The target is an FMN-binding domain protein from Halobacteria.

Target sequence: MTADELPDDEVEALLRRANTGTLSLADGGDTYAVPQSFGYDGETLYFQLAYDDDSRKMEYIETTDTATFTVYEERPAQSVIVQGPFEPVPEGEETLATNAIAENAVIPTLNVSLDTPLDELRFDFYQLVPESLSGWRFHGFGEQPHS

Starting minibinder sequence: SEIEYIPLKAKSPADVERKLEELIEESKGDPQLQRAIERFLERFKRNPDKYDFSGGRVLLQIVRDENGNVAANLIPI

A model of the two together, with the target as the first chain:
Amino acid sequence: MTADELPDDEVEALLRRANTGTLSLADGGDTYAVPQSFGYDGETLYFQLAYDDDSRKMEYIETTDTATFTVYEERPAQSVIVQGPFEPVPEGEETLATNAIAENAVIPTLNVSLDTPLDELRFDFYQLVPESLSGWRFHGFGEQPHS
Amino acid sequence: SEIEYIPLKAKSPADVERKLEELIEESKGDPQLQRAIERFLERFKRNPDKYDFSGGRVLLQIVRDENGNVAANLIPI
Repeated sequence: MTADELPDDEVEALLRRANTGTLSLADGGDTYAVPQSFGYDGETLYFQLAYDDDSRKMEYIETTDTATFTVYEERPAQSVIVQGPFEPVPEGEETLATNAIAENAVIPTLNVSLDTPLDELRFDFYQLVPESLSGWRFHGFGEQPHS
Repeated sequence: SEIEYIPLKAKSPADVERKLEELIEESKGDPQLQRAIERFLERFKRNPDKYDFSGGRVLLQIVRDENGNVAANLIPI
């Protein structure tokens, strides 16, 4: 298996067309990963988190210094990994987050029970400001990327 | 920012479109809100199949920031 680094324009294209990825959080050496829909405006990833009083993801957000967000697709086999602080969207910027999410993807209802009453659900906007971005395309065993 | 969630009874893209058109008409007195819902409806129509309505719970989210901007999005739950 070999892998090629994606050019910046292909990293951006993948982030703009993808709807869902995996958000990875930590409490020291203890990790927690959840699927999340997101928006991307070319600079920042935006998330709307839906949760109730007992949400484990919200607890891990408080203990995470650097979050990782991973987007993967199979055809072609390629991924983008984004790392950086995962923090509330600054006050006064929630319309930017809303528009980015609306343009990119369906809003995440992931990780809440379908039976949770509507008046018990909470929603907050979060952002991941990329400190590092890495993209890769993967080739199967025996492929010859230079032919 | 001020965030409002408006429950919609919608089980299909056509239900969503009908409800949004009603809200656009009802928001004539609030041009920023009307324009925000119109922009969302335009986005929705480009790819309505992205949304899963099988859960039967759909929220229209309205966000107003301190600068007077208004944005709208749909949250199927």

All structures and binding effects here are computed, and it would take experiments to confirm them.

## Step 1: K50Q, R57H

Binder loop residue K50 rests on target V106 and hydrogen-bonds to the N104 backbone, while binder R57, on strand 2, bonds to the target backbone at L114 and T116. If K50Q and R57H are engineered into this binder, the target is predicted to find it a tighter partner, and the variant becomes the current lead. Q50 keeps only the V106 contact and H57 makes no lasting one, so the contacts do not explain the gain.

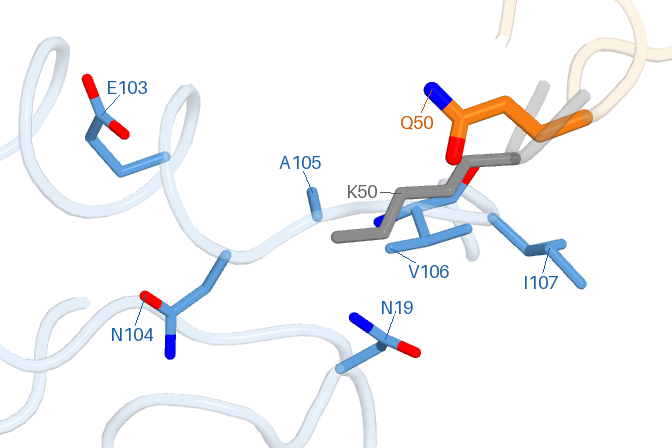
K50Q beside target N19 and E103 to I107, with the old side chain gray, the new one orange and target residues blue. Each close-up shows one of several predicted models, with close polar atoms joined by dashes; the text follows the consensus of the predictions, so the two can differ.

## Step 2: R43L, A72R

On binder helix 2, R43 lies against target A102 and forms a salt bridge with E103. Binder A72, on strand 3, grazes target T98 and A102. Given R43L and A72R, the model expects greatly diminished binding, so neither is kept. L43 leaves the interface and R72 only skims the target. The lost packing, the bulk of R72 or both may be responsible.

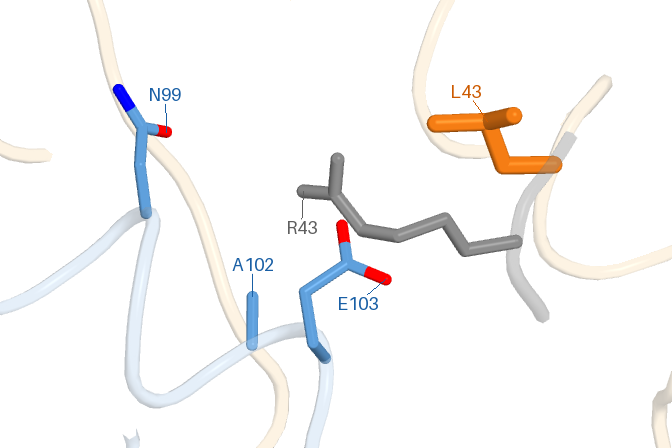
R43L beside target N99, A102 and E103.

## Step 3: Y5M, A71H, N73Y

Binder Y5, on strand 1, leans on target F123. On binder strand 3, A71 meets target T95 and T98, and N73 meets target A102. With Y5M, A71H and N73Y, the modelled complex seems far more loosely bound, and the current lead stands. The binder cannot be placed reliably, perhaps because two rings do not fit where small side chains faced the target helix.

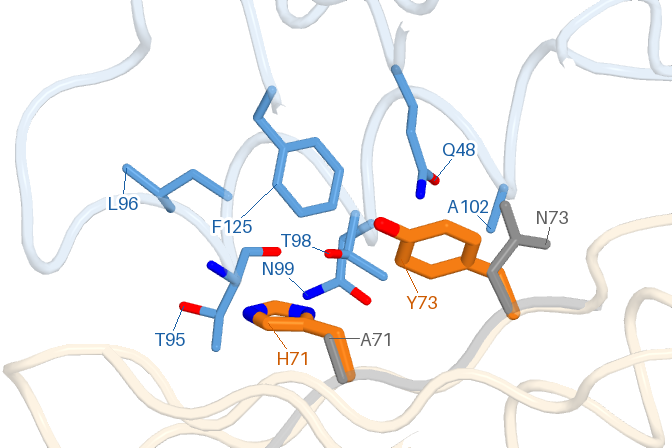
N73Y and A71H overlaid on the earlier pose, with target Q48, T95, L96, T98, N99, A102 and F125.

## Step 4: K9G, R43Y, I77L

Binder loop residue K9 has no regular target partner, R43 contacts target A102 and E103, and I77, ending strand 3, brushes target L114, L118 and L121. With K9G, R43Y and I77L in place, predicted binding rises, and all three join the current lead. Y43 still covers A102 and E103 without the salt bridge, and L77 settles onto L118. Better packing at either site could explain the gain.

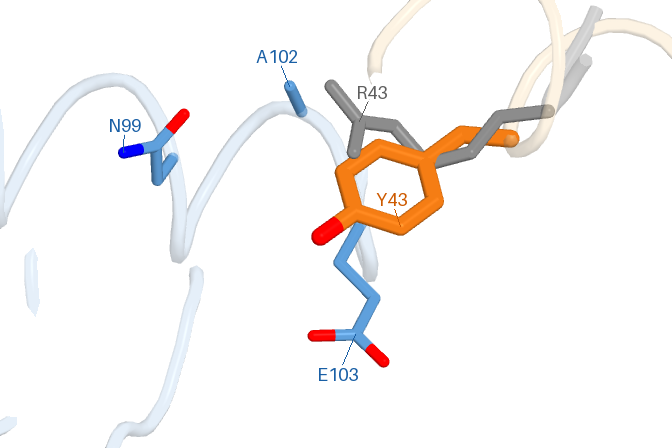
R43Y next to target N99, A102 and E103.

## Step 5: R64L, A72I

Binder R64, on strand 2, just reaches target T95, and binder A72 grazes target T98 and A102. For R64L and A72I, computed binding deteriorates sharply relative to the current lead, and both are dropped. L64 makes no lasting contact and I72 remains marginal, but binder F40 and Y43 lose their packing against the target helix. A larger residue at 72 may displace binder helix 2.

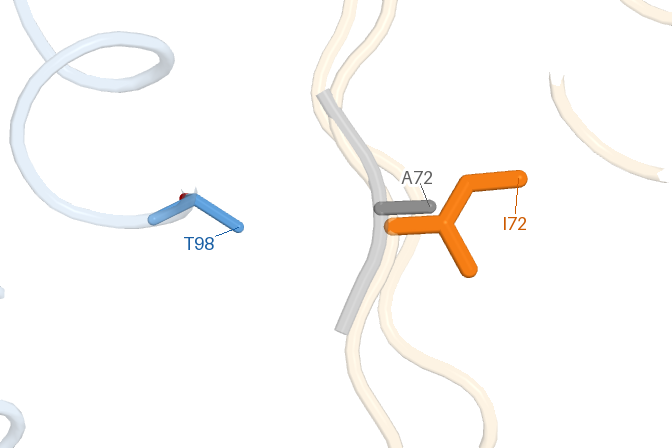
A72I near target T98.

## Step 6: R35A, Y43F, Q50K

Binder R35, on helix 2, is outside the interface, Y43 covers target A102 and E103, and Q50 touches target V106. Predicted binding after R35A, Y43F and Q50K is about unchanged, so the current lead stays. F43 and K50 keep the same partners, which suggests that the ring at 43 matters more than its hydroxyl.

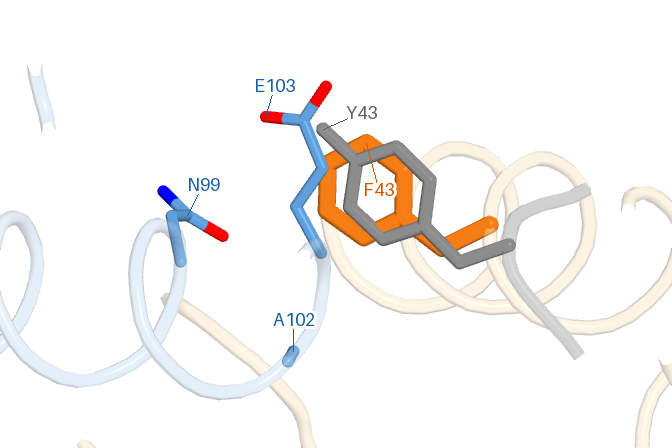
Y43F with target N99, A102 and E103.

## Step 7: Y43R, Q50K, H57R, L77I

Binder Y43 sits on target A102 and E103, Q50 on target V106 and L77 on target L118, while H57 has no stable partner. If all four revert to their starting residues, the target is expected to find the binder a looser partner, so the reversions are discarded. R43 regains its salt bridge and K50 keeps V106, but R57 and I77 make only glancing contacts. The packing of Y43 and L77 may be worth more than an exposed charge pair.

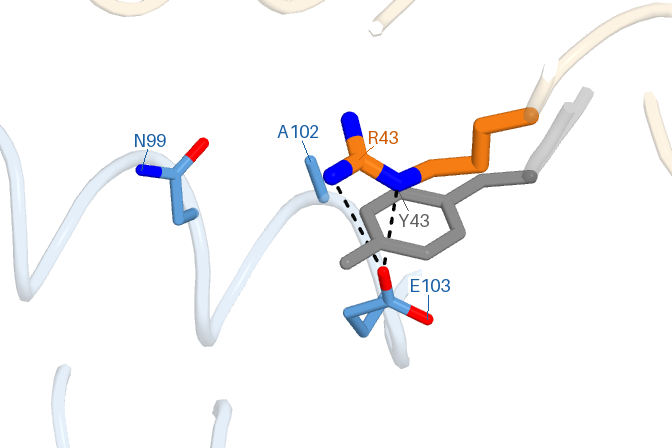
Y43R facing target N99, A102 and E103.

## Step 8: S1Y, Y43D, D65L, L74G

Binder S1 and D65 hydrogen-bond to target E94 and T95 respectively. Binder Y43 covers target A102 and E103, and L74 skims target P108. Given S1Y, Y43D, D65L and L74G, the model expects much diminished binding, and none is retained. No dependable complex emerges. Plausible causes include the removal of two hydrogen-bonding side chains and repulsion between D43 and target E103.

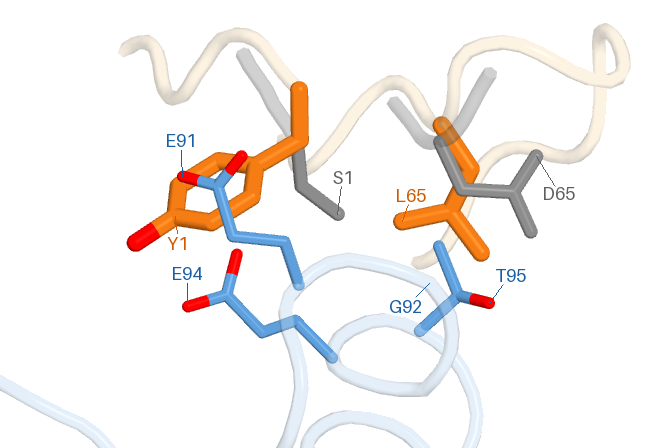
S1Y and D65L overlaid on the earlier pose, with target E91, G92, E94 and T95.

## Step 9: R64H, D65T, N73V

On binder strand 2, R64 brushes target T95 and D65 hydrogen-bonds to it, while binder N73 rests on target A102. With R64H, D65T and N73V, the predicted complex seems much more loosely bound, leaving the current lead in place. Its geometry is too uncertain to read contacts from. Threonine and valine branch close to the backbone and may fit poorly against the target helix.

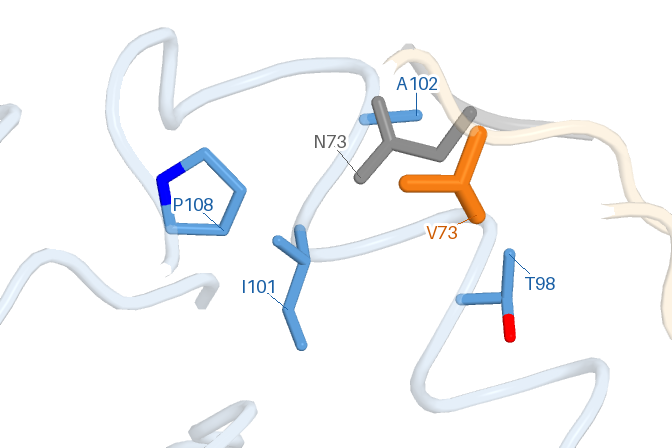
N73V overlaid on the earlier pose, with target T98, I101, A102 and P108.

## Step 10: A71I, N73L, L74F, I75K

Along binder strand 3, A71 contacts target T95 and T98, N73 target A102, L74 faintly target P108, and I75 target F123. With A71I, N73L, L74F and I75K in place, computed binding falls steeply, and the set is rejected. The model finds no convincing arrangement. I71 may crowd the helix, and K75 would bring a charge onto a hydrophobic patch.

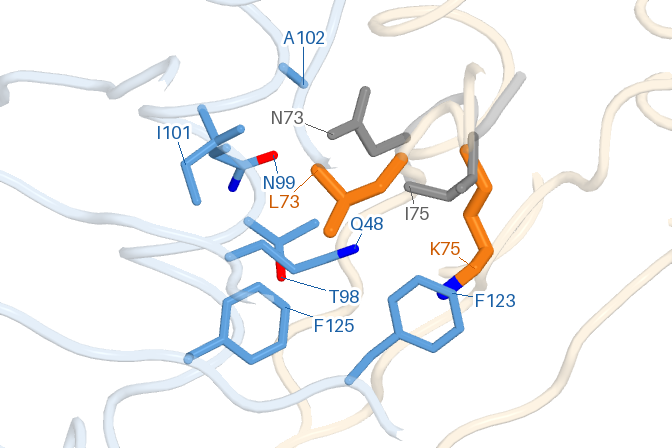
I75K and N73L overlaid on the earlier pose, with target Q48, T98, N99, I101, A102, F123 and F125.

## Step 11: R46W, Y51R

Binder R46, on helix 2, forms a salt bridge with target E103, and binder loop residue Y51 lies on target V106. For R46W and Y51R, predicted binding deteriorates relative to the current lead, which is retained. Neither new side chain holds a target contact. The likely cost is the loss of the remaining salt bridge, the aromatic packing or both.

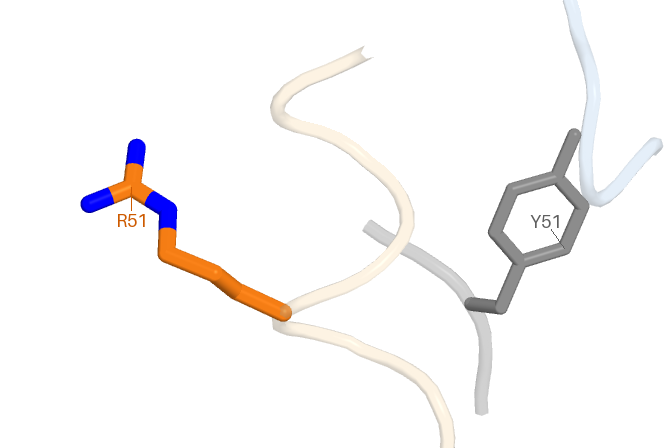
Y51R, with the old binder overlaid on the new pose and no target residue near enough to draw.

## Step 12: F40V, R46A, Q50R, L77E

Binder F40, R46, Q50 and L77 contact target A102, E103, V106 and L118 respectively. Modelled binding after F40V, R46A, Q50R and L77E is greatly reduced, and none carries forward. R50 adds hydrogen bonds to the target backbone at N104 and A105, and E77 still reaches L118. However, V40 and A46 lose touch with the target, and binder Y51 comes off V106. The new bonds apparently cannot offset these losses.

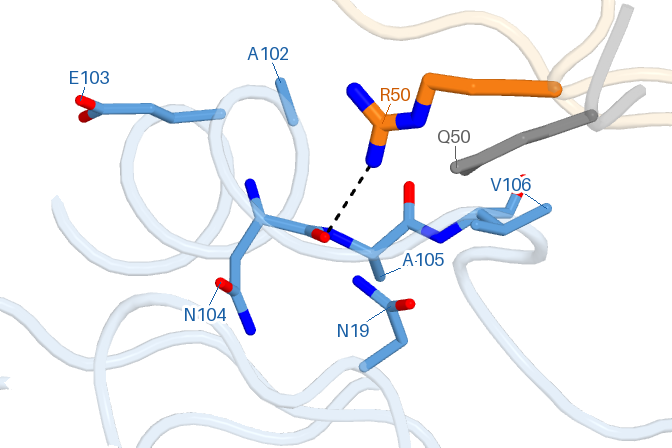
Q50R beside target N19 and A102 to V106.

## Step 13: I3L, L74F

Binder I3, on strand 1, sits against target F125, and binder L74 grazes target P108. If I3L and L74F are introduced, the target is predicted to find the binder an essentially unchanged partner, so the current lead remains. L3 slips off F125, F74 stays peripheral, and binder S1 loses its hydrogen bond to target E94. New contacts from binder residues 65 to 67 with target E91 and G92 may compensate.

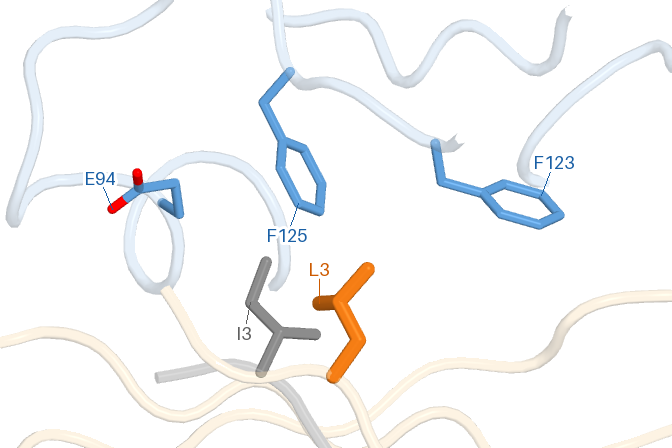
I3L with target E94, F123 and F125.

## Step 14: Y5F, E66P, N67A, L74I

Binder Y5 leans on target F123, L74 skims target P108, and binder loop residues E66 and N67 have no regular partners. Given Y5F, E66P, N67A and L74I, the model expects improved binding, and this variant becomes the current lead. F5 keeps F123, P66 just reaches target G92, and A67 and I74 hold no target contact. The contacts explain little, though proline may stiffen the loop and phenylalanine may better suit the nonpolar F123.

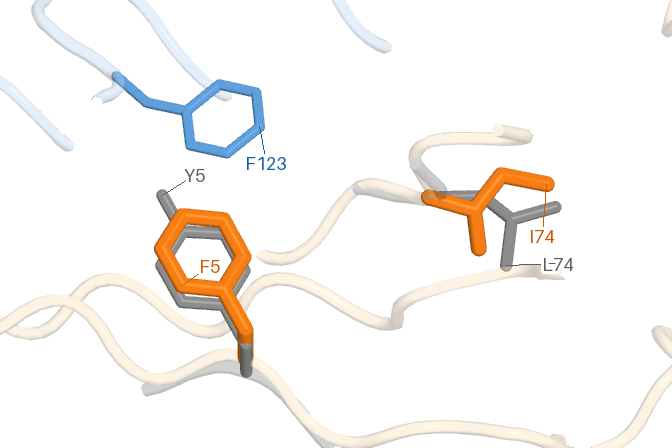
Y5F and L74I, shown with target F123.

## Step 15: S1H, Y43W, A72Y

Binder S1 hydrogen-bonds to target E91 and E94, Y43 covers target A102 and E103, and A72 lightly meets target T98, N99 and A102. With S1H, Y43W and A72Y, the computed complex seems far more loosely bound, and all three are dropped. No trustworthy placement is found. Each mutation adds bulk, so crowding is plausible, in line with earlier enlargements at 72.

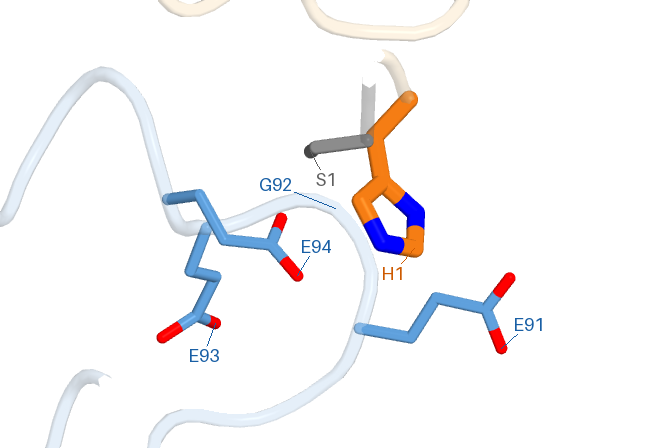
S1H beside target E91, G92, E93 and E94.

## Step 16: D65Y, I75W

Binder D65 hydrogen-bonds to target T95, and binder I75 rests on target F123. With D65Y and I75W in place, predicted binding falls a long way, and the current lead is kept. The new contacts cannot be assigned with confidence. Either large ring may exceed the available space, and Y65 is unlikely to reproduce the short aspartate's hydrogen bond.

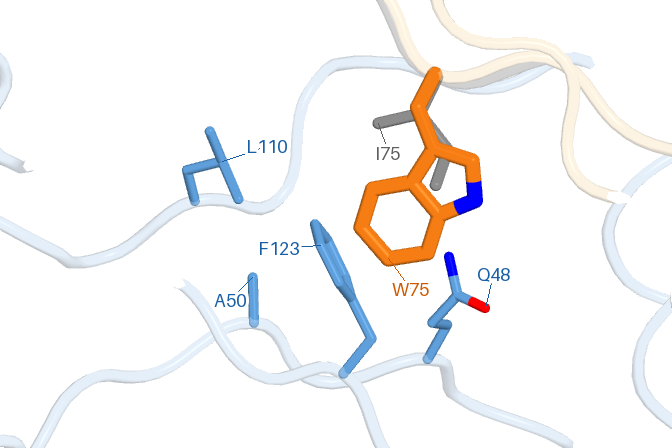
I75W overlaid on the earlier pose, with target Q48, A50, L110 and F123.

## Step 17: F40Y, D65Q

Binder F40 lies on target A102, and binder D65 bonds to target T95. For F40Y and D65Q, modelled binding deteriorates severely relative to the current lead, so neither is adopted. Y40 keeps A102, while Q65 touches target G92 and T95 but moves its hydrogen bond to E94. Binder S1 and I3 lose their packing on target E94 and F125. The longer glutamine may disturb this edge, though the hydroxyl of Y40 could also contribute.

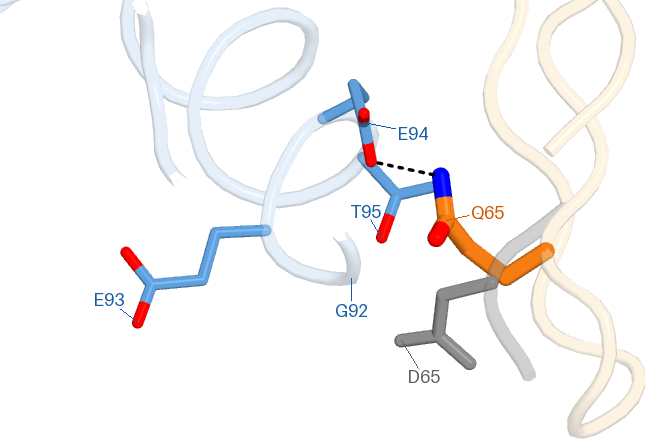
D65Q near target G92, E93, E94 and T95.

## Step 18: F40T, V63A, A72L

Binder V63, on strand 2, nestles among target E94, T95, T98 and F125. Binder F40 contacts target A102, and A72 grazes the same helix. Expected binding after F40T, V63A and A72L is much reduced, and the variant is set aside. The model cannot settle on a complex. The smaller residues at 40 and 63 probably give up packing, while L72 may add crowding.

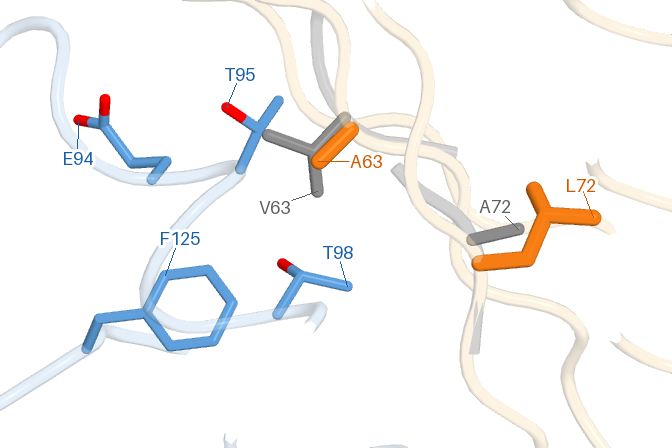
V63A and A72L with target E94, T95, T98 and F125.

## The resulting design

The best design comes from step 14 and is predicted to bind far better than the start, with a confidently modelled interface. It carries Y5F, K9G, R43Y, K50Q, R57H, E66P, N67A, L74I and I77L.

Final sequence: SEIEFIPLGAKSPADVERKLEELIEESKGDPQLQRAIERFLEYFKRNPDQYDFSGGHVLLQIVRDPAGNVAANIIPL

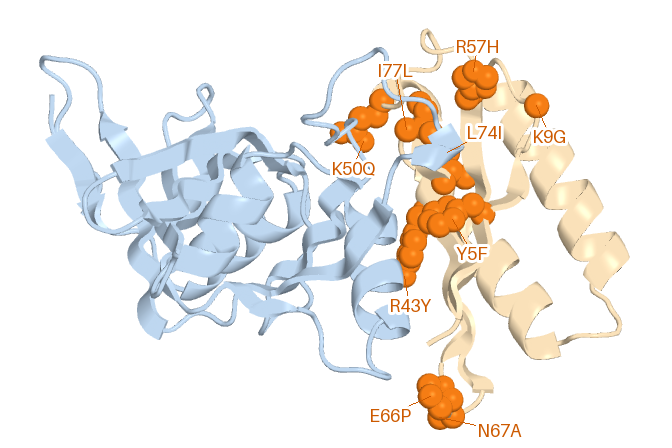
The final complex, with the target pale blue, the binder pale orange and side chains that differ from the start as orange spheres.

## What this target wants

Every step combines mutations, so preferences at single positions are inferences. Against the target helix from E94 to E103, the predictions favor compact binder strand residues: V63, A71, N73 and a D65 that hydrogen-bonds to target T95. From binder helix 2, they favor F40 on target A102, tyrosine or phenylalanine at 43, and R46 paired with target E103.

For the target's hydrophobic F125, F123 and L118, they favor nonpolar binder residues: I3, F5, I75 and L77, with leucine apparently tolerated at 3. In the final model, binder H57 also meets L118, Y51 covers target A105 and V106, and binder S1, Q50 and Q61 hydrogen-bond to target E94, N19 and Q48 respectively.

The predictions disfavor variants that enlarge binder S1, A71 or A72, replace F40, R46, D65 or N73, shrink V63, or put lysine or tryptophan at 75. Overall, they favor preserving close packing over trading it for extra salt bridges or hydrogen bonds.